# Editing a minibinder against an NlpC/P60 protein

The target is an NlpC/P60 domain-containing protein from Bacillales.

Target sequence: MRKVVLSLFMAGLLAMGAGAAHAAENTTLEEVVDDLYGVPYKSSGTSKKGFDCSGFTRYVFDALGVDLPHNSASQYEYGTEVARKDLQPGDLVFFNTNGRSISHVGIYIGDGTFVHSESGRGVVNTKLNDPYYWSKRFVGAKRISSPVLEAKADTPKKENAVQAASLPENQPKKK

Starting binder sequence: SPPRTFYIARAEDYVIIVLRDDRNELLLAVAMPKENAEEVIRGVRRDAREEGWTVEPMSEEEAERSQREYQAQ

Backbone model:
Amino acid sequence: MRKVVLSLFMAGLLAMGAGAAHAAENTTLEEVVDDLYGVPYKSSGTSKKGFDCSGFTRYVFDALGVDLPHNSASQYEYGTEVARKDLQPGDLVFFNTNGRSISHVGIYIGDGTFVHSESGRGVVNTKLNDPYYWSKRFVGAKRISSPVLEAKADTPKKENAVQAASLPENQPKKK
Amino acid sequence: SPPRTFYIARAEDYVIIVLRDDRNELLLAVAMPKENAEEVIRGVRRDAREEGWTVEPMSEEEAERSQREYQAQ
Repeated sequence: MRKVVLSLFMAGLLAMGAGAAHAAENTTLEEVVDDLYGVPYKSSGTSKKGFDCSGFTRYVFDALGVDLPHNSASQYEYGTEVARKDLQPGDLVFFNTNGRSISHVGIYIGDGTFVHSESGRGVVNTKLNDPYYWSKRFVGAKRISSPVLEAKADTPKKENAVQAASLPENQPKKK
Repeated sequence: SPPRTFYIARAEDYVIIVLRDDRNELLLAVAMPKENAEEVIRGVRRDAREEGWTVEPMSEEEAERSQREYQAQ
């Protein structure tokens, strides 16, 4: 099982980020997803008893404070468009697997990897740059506004000076 | 470059394609819905033929282990 290292261990702050730091410790993307690996695929599934693709993303984002529709094409209407080179953990990634329309969705978790509930396999990691299937069917990505995800995106690790530089408001800072 | 082997595993609802080199190093493992797999399999066989590589069957269990190994990289 692969784990995404998205550590946000901030104690509560009273000024501004206190709530986000507490939420990150209890409802971080990594913690939510880690609990779901191995959950089987289930058509129309929206719970730990089984997920379809959009049921999985809906469940994860509900834990992050965002209510998504249970339909991958409808989820594509949410948030702001993200260029593939600007993907950050938490971005939704969308695919056309039927030759006609958006029909699959997952969550990017970094390092070229997305997590999704895949038919026949359940909740698993998959490389986005797979040259034979997933890369060819990639349609686009969407960044959903979430207090938990935005707090994590703003938390610098070792580059304290870099954070003071210019930052795009709605754009990812990932290199 | 060293010769490579594609492995194809067929499960009830999905197919897994695995690629390994002559040192048995895992280069690729990807799963896909069975309904979408036939075009991919044709491409795999074409690529192998053009490169002089081989295509072999693989058990579902072995392919699943390869997929987990690949995702852990």

All structures and binding changes here are computed by a model, not measured.

## 1. What happens with glutamine in place of Tyr14, aspartate in place of Gln71 and tryptophan in place of Gln73?

The mutant ranks worse than its parent sequence, the starting binder. In the parent, Tyr14 on strand 2 rests against the target's Gly120 and Arg121, Gln71 on helix 2 meets target Asn125, and loop residue Gln73 grazes target Lys127. The model cannot place the mutant reliably, and no single edit can be blamed.

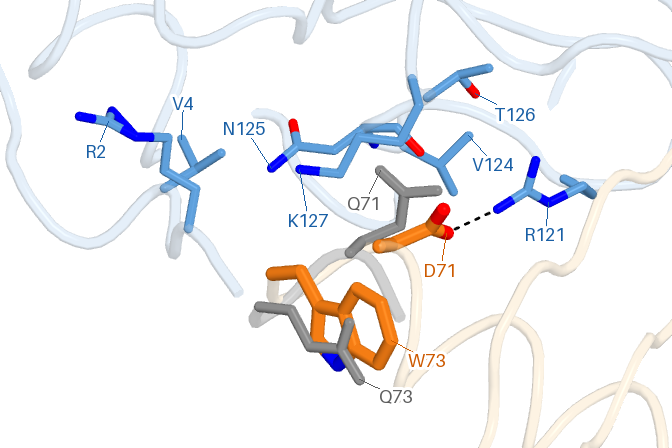
Aspartate in place of Gln71 and tryptophan in place of Gln73 (old side chains gray, new orange), with target residues including Asn125, Thr126 and Lys127 in blue. Dashes in these pictures mark polar contacts in a single prediction; a bond that most other predictions lack is treated as absent in the text.

## 2. What does tryptophan in place of Glu64 do?

The modelled interaction gets much weaker. Glu64, on the binder's helix 2, has no stable target contact in the parent sequence, and the mutant's placement is uncertain, so contacts do not explain the drop.

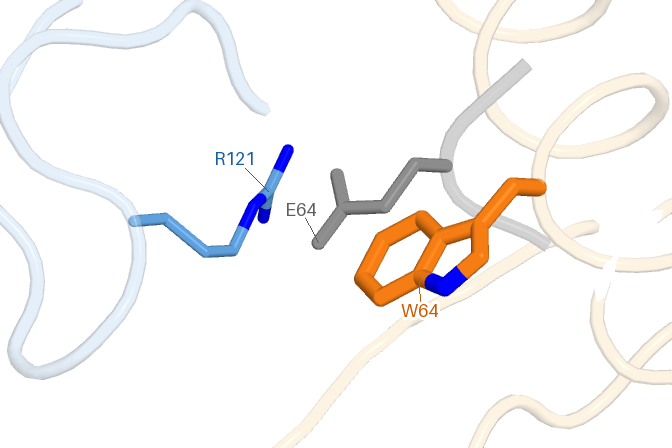
Tryptophan in place of Glu64, with target Arg121.

## 3. How about proline in place of Glu64?

The predicted effect is negative, again with no dependable binding geometry. Proline tends to disrupt helices, but both edits at this position also remove a negative charge near the target's Arg121, which may be their shared cost.

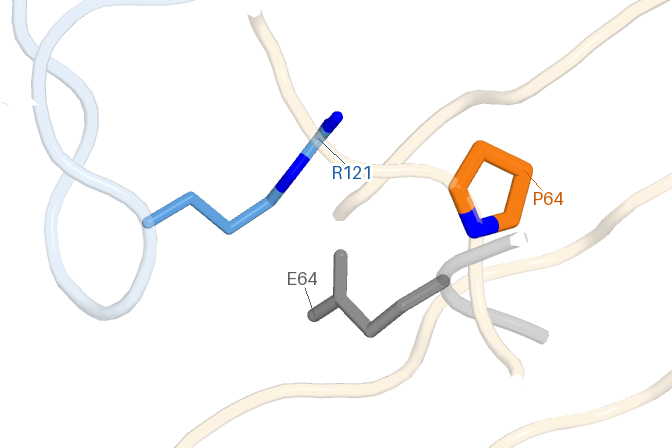
Proline in place of Glu64, with target Arg121.

## 4. How does tyrosine in place of Asp47 fare?

This mutant is predicted to bind far more weakly, so the starting binder remains the parent sequence. Asp47 on helix 1 hydrogen-bonds to the target's Tyr132, whereas the mutant finds no convincing fit. A compact hydrogen-bond acceptor probably suits this spot better than a bulky ring.

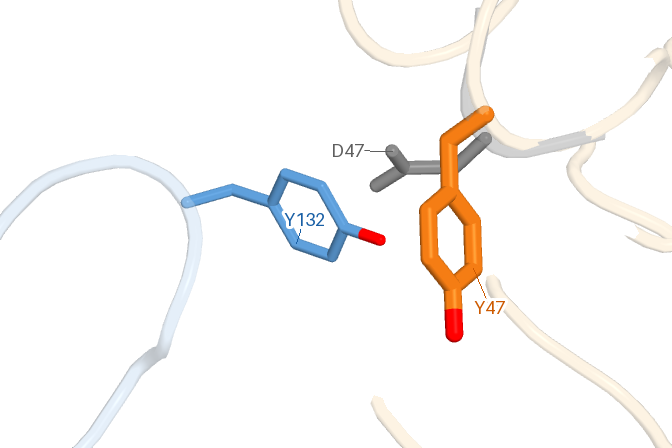
Tyrosine in place of Asp47, with target Tyr132 and the mutant laid onto the parent's pose.

## 5. What comes of asparagine in place of Asp13, tyrosine in place of Gln67 and methionine in place of Gln71?

The mutant ranks far better and becomes the parent sequence. On helix 2, Tyr67 keeps glutamine's contact with target Arg121 and adds hydrogen bonds to the target's Thr126 and Asn125 backbone. Met71 lies across target Asn125, Thr126 and Lys127, where Gln71 met only Asn125. Binder loop position 13 gives up a faint touch on target Gly120.

Elsewhere, the binder's Asp47 settles against target Tyr132, and its Glu64 forms a salt bridge with target Arg121. A closer fit along helix 2 plausibly explains the gain, though the edits' contributions cannot be separated.

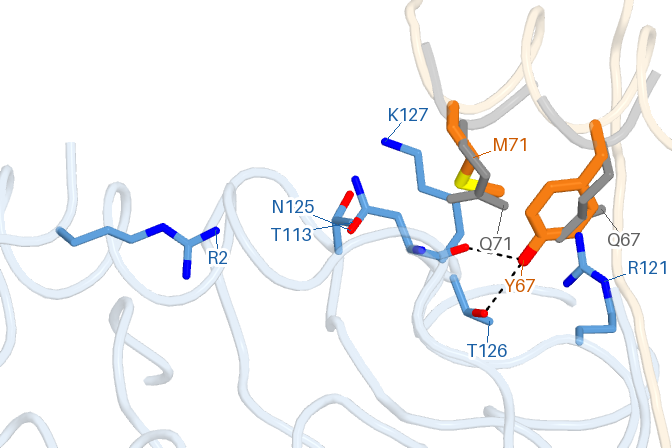
Methionine in place of Gln71 and tyrosine in place of Gln67, with target residues including Arg121, Asn125, Thr126 and Lys127.

## 6. What follows from methionine in place of Phe6, glutamine in place of Asn36 and leucine in place of Tyr67?

The predicted effect is strongly negative, and the binder sits differently. On strand 1, Met6 loses phenylalanine's contact with target Tyr132. On helix 1, Asn36 hydrogen-bonds to the target's Tyr133 and Thr97 backbone, while Gln36 only brushes Thr97. Binder Leu67 still meets target Arg121 but lacks tyrosine's hydrogen bonds. Any of these losses could matter.

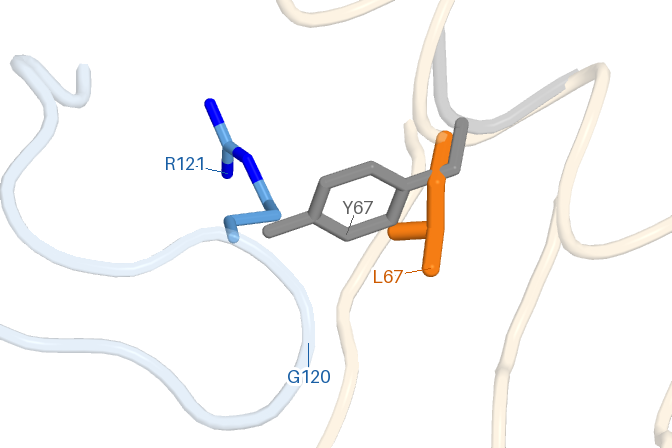
Leucine in place of Tyr67, with target Gly120 and Arg121 and the parent laid onto the new pose.

## 7. What does aspartate in place of Asn36 change?

The binder is predicted to bind more tightly, and the edit is carried forward. Asp36 keeps both the hydrogen bond and the packing with target Tyr133, while losing the bond to the target's Thr97 backbone. No new contact accounts for the gain. Perhaps a charged acceptor of the same size makes a better partner for the tyrosine hydroxyl.

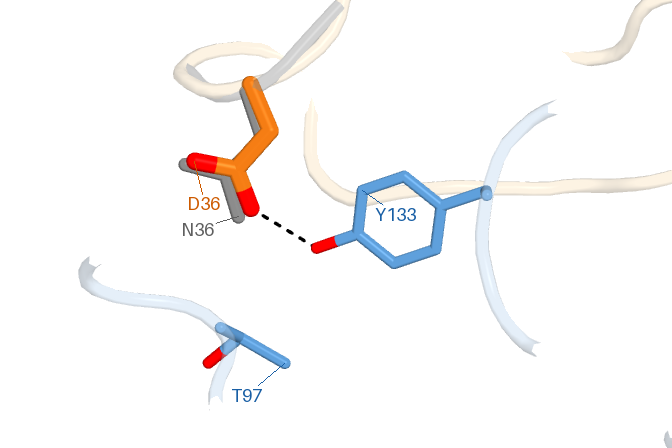
Aspartate in place of Asn36, with target Thr97 and Tyr133 and the parent laid onto the new pose.

## 8. What is the effect of proline in place of Tyr70?

The mutant ranks far worse. Tyr70 on helix 2 leans against target Lys127, a contact proline does not keep. Its binder neighbors suffer too: Tyr67 loses its hydrogen bond to the target's Asn125 backbone, and Met71 parts from target Asn125 and Thr126. This spread suggests that proline distorts the helix.

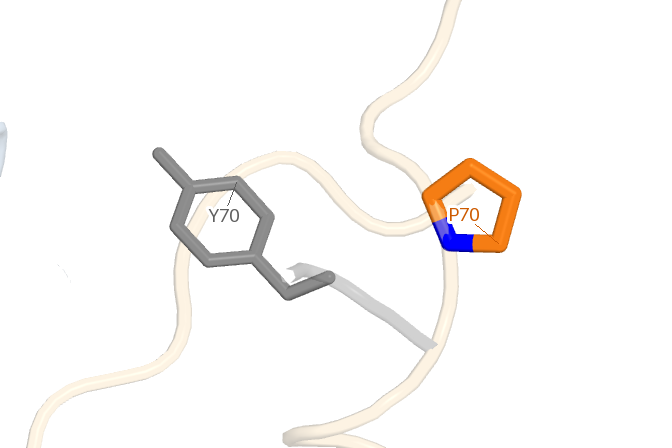
Proline in place of Tyr70, with the parent laid onto the new pose and no target residue near enough to draw.

## 9. How do aspartate in place of Asn13 and aspartate in place of Gly43 fare?

The modelled interaction gets stronger, and both edits enter the parent sequence. Gly43 on helix 1 has no lasting target contact, but Asp43 nestles against target Tyr132 and forms a salt bridge with target Lys136. The binder's restored Asp13 makes no persistent contact, where Asn13 skims target Gly120. The new charge pair is a likely explanation, although neither edit is tested alone.

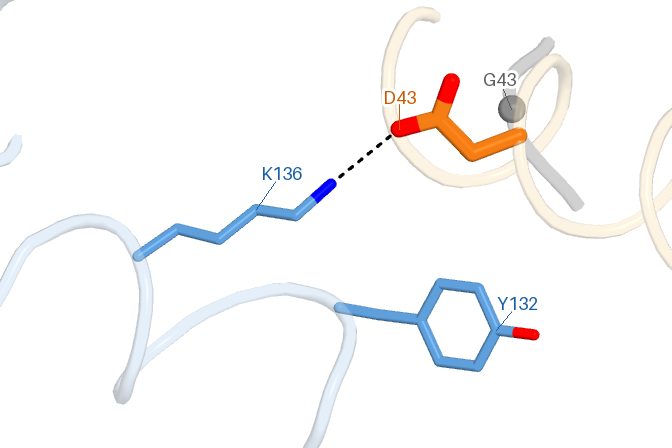
Aspartate in place of Gly43, with target Tyr132 and Lys136.

## 10. What happens with aspartate in place of Glu64?

The ranking is essentially unchanged, and the parent sequence keeps Glu64. The shorter aspartate loses the salt bridge with target Arg121, so that bridge appears dispensable. Since tryptophan and proline both ranked worse here, a nearby negative charge may matter more than direct pairing.

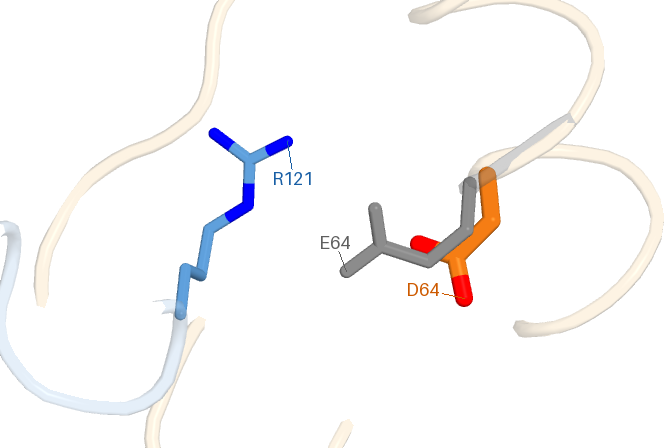
Aspartate in place of Glu64, with target Arg121.

## 11. What does leucine in place of Val40 do?

Predicted binding becomes much weaker. Both side chains touch target Tyr132 from helix 1, but with leucine the binder's Asp47 loses its packing against that ring. The space may be too snug for even one more carbon.

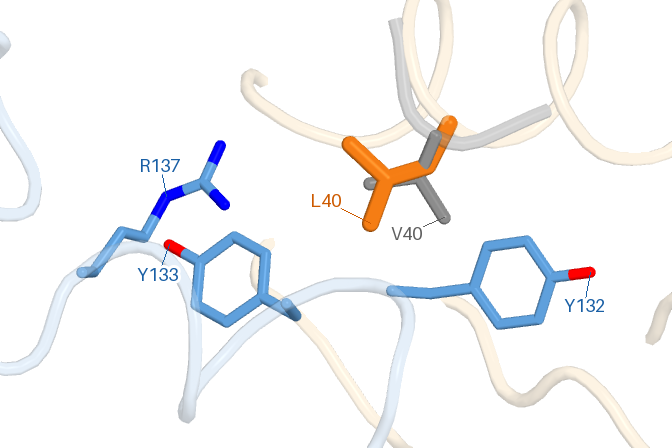
Leucine in place of Val40, with target Tyr132, Tyr133 and Arg137.

## 12. What about tryptophan in place of Tyr14, arginine in place of Asp47 and histidine in place of Tyr70?

This combination ranks far worse and adopts a different pose. Binder position 14 moves from the target's Gly120 and Arg121 to its Lys127 and the stretch from Asn129 to Tyr132. Arg47 loses aspartate's hold on target Tyr132, and His70 meets target Gly120 instead of Lys127. Tryptophan's broad new footprint apparently fails to make up for the old arrangement.

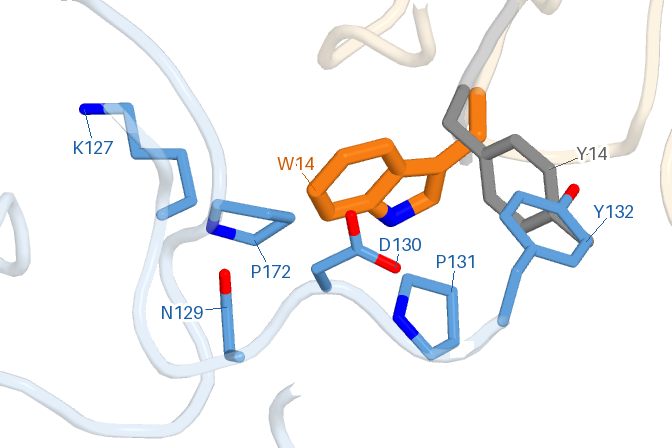
Tryptophan in place of Tyr14, with target residues including Lys127, Asp130, Pro131 and Tyr132 and the parent laid onto the new pose.

## 13. What comes of glutamine in place of Ile16 and serine in place of Asp43?

The predicted effect is large and negative. On strand 2, Gln16 hydrogen-bonds to target Arg121, which isoleucine hardly reaches. Binder Ser43 bonds to target Arg137, giving up the contacts with target Tyr132 and Lys136.

The binder also shifts. Its Arg4 engages target Tyr132 as its Phe6 lets go, its Tyr14 trades target Arg121 for Ser119, and its Leu28 leaves target Asp130. The new hydrogen bonds seem a poor exchange for the lost packing and salt bridge, though either edit could be responsible.

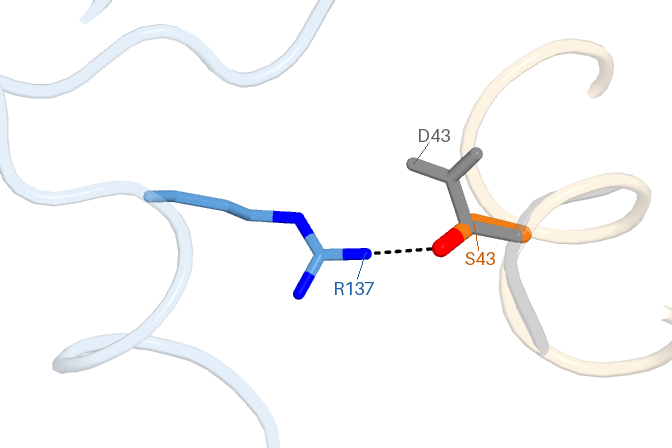
Serine in place of Asp43, with target Arg137 and the parent laid onto the new pose.

## 14. How do glutamate in place of Met32, alanine in place of Glu64 and phenylalanine in place of Tyr70 fare?

The mutant is predicted to bind far more weakly and cannot be positioned with confidence. In the parent sequence, Met32 on strand 3 lies against target Tyr133, Glu64 pairs with target Arg121, and Tyr70 meets target Lys127. Putting a charge into a hydrophobic contact may be costly, but so may losing the acid at 64 or the hydroxyl at 70.

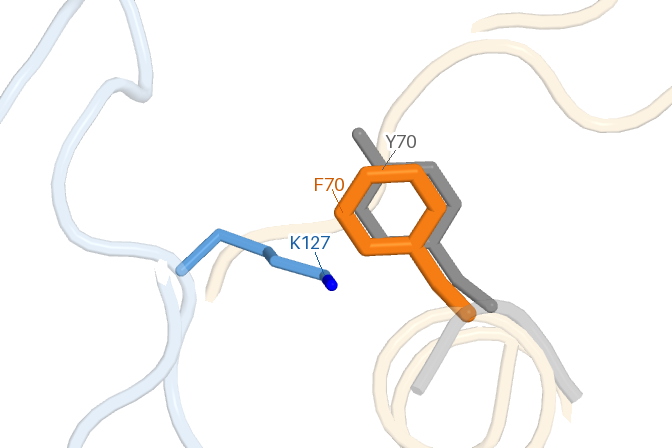
Phenylalanine in place of Tyr70, with target Lys127 and the mutant laid onto the parent's pose.

## 15. What does leucine in place of Tyr14 change?

The modelled interaction gets weaker, and the edit is dropped. Leucine touches the target's Gly120 and Arg121 just as tyrosine does, so the contacts offer no clear reason. A flat aromatic ring may cover this surface better than a branched side chain.

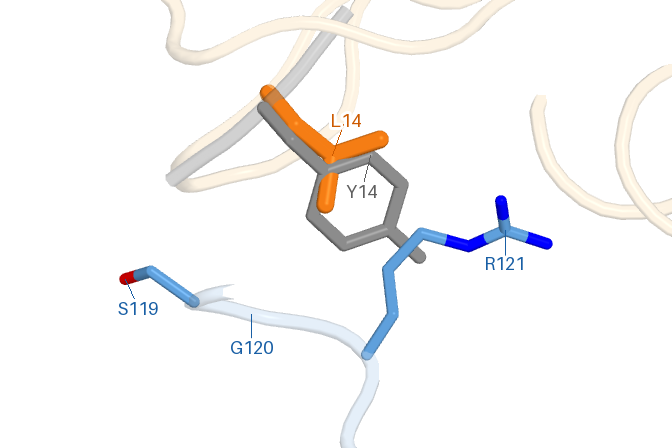
Leucine in place of Tyr14, with target Ser119, Gly120 and Arg121.

## What this target wants

The best design is mutant 9, which ranks far better than the start and has a confidently predicted interface. It carries aspartate in place of both Asn36 and Gly43, tyrosine in place of Gln67 and methionine in place of Gln71.

Final binder sequence: SPPRTFYIARAEDYVIIVLRDDRNELLLAVAMPKEDAEEVIRDVRRDAREEGWTVEPMSEEEAERSYREYMAQ

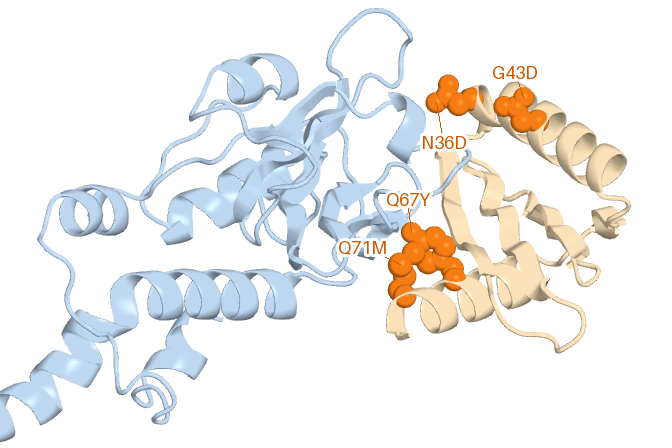
The final complex, with the target pale blue, the binder pale orange and side chains that differ from the start as orange spheres.

The predictions favor a binder that surrounds the target's Tyr132 and Tyr133 loop with close-fitting hydrophobic side chains, here Phe6, Leu28, Val30, Met32, Pro33, Val40 and Val44. Binder Ala31 adds a backbone hydrogen bond to target Trp134. Short acids complete the patch, with the binder's Asp36, Asp43 and Asp47 pairing with target Tyr133, Lys136 and Tyr132, respectively.

Along the target's stretch from Gly120 to Lys127, the predictions favor tyrosines at binder positions 14 and 70, a hydrogen-bonding tyrosine at 67 together with a flexible methionine at 71, and either acid at 64. They disfavor proline in helix 2, extra bulk at 40 or 47, leucine at 14, and combinations that gain new contacts by pulling the binder away from its existing ones.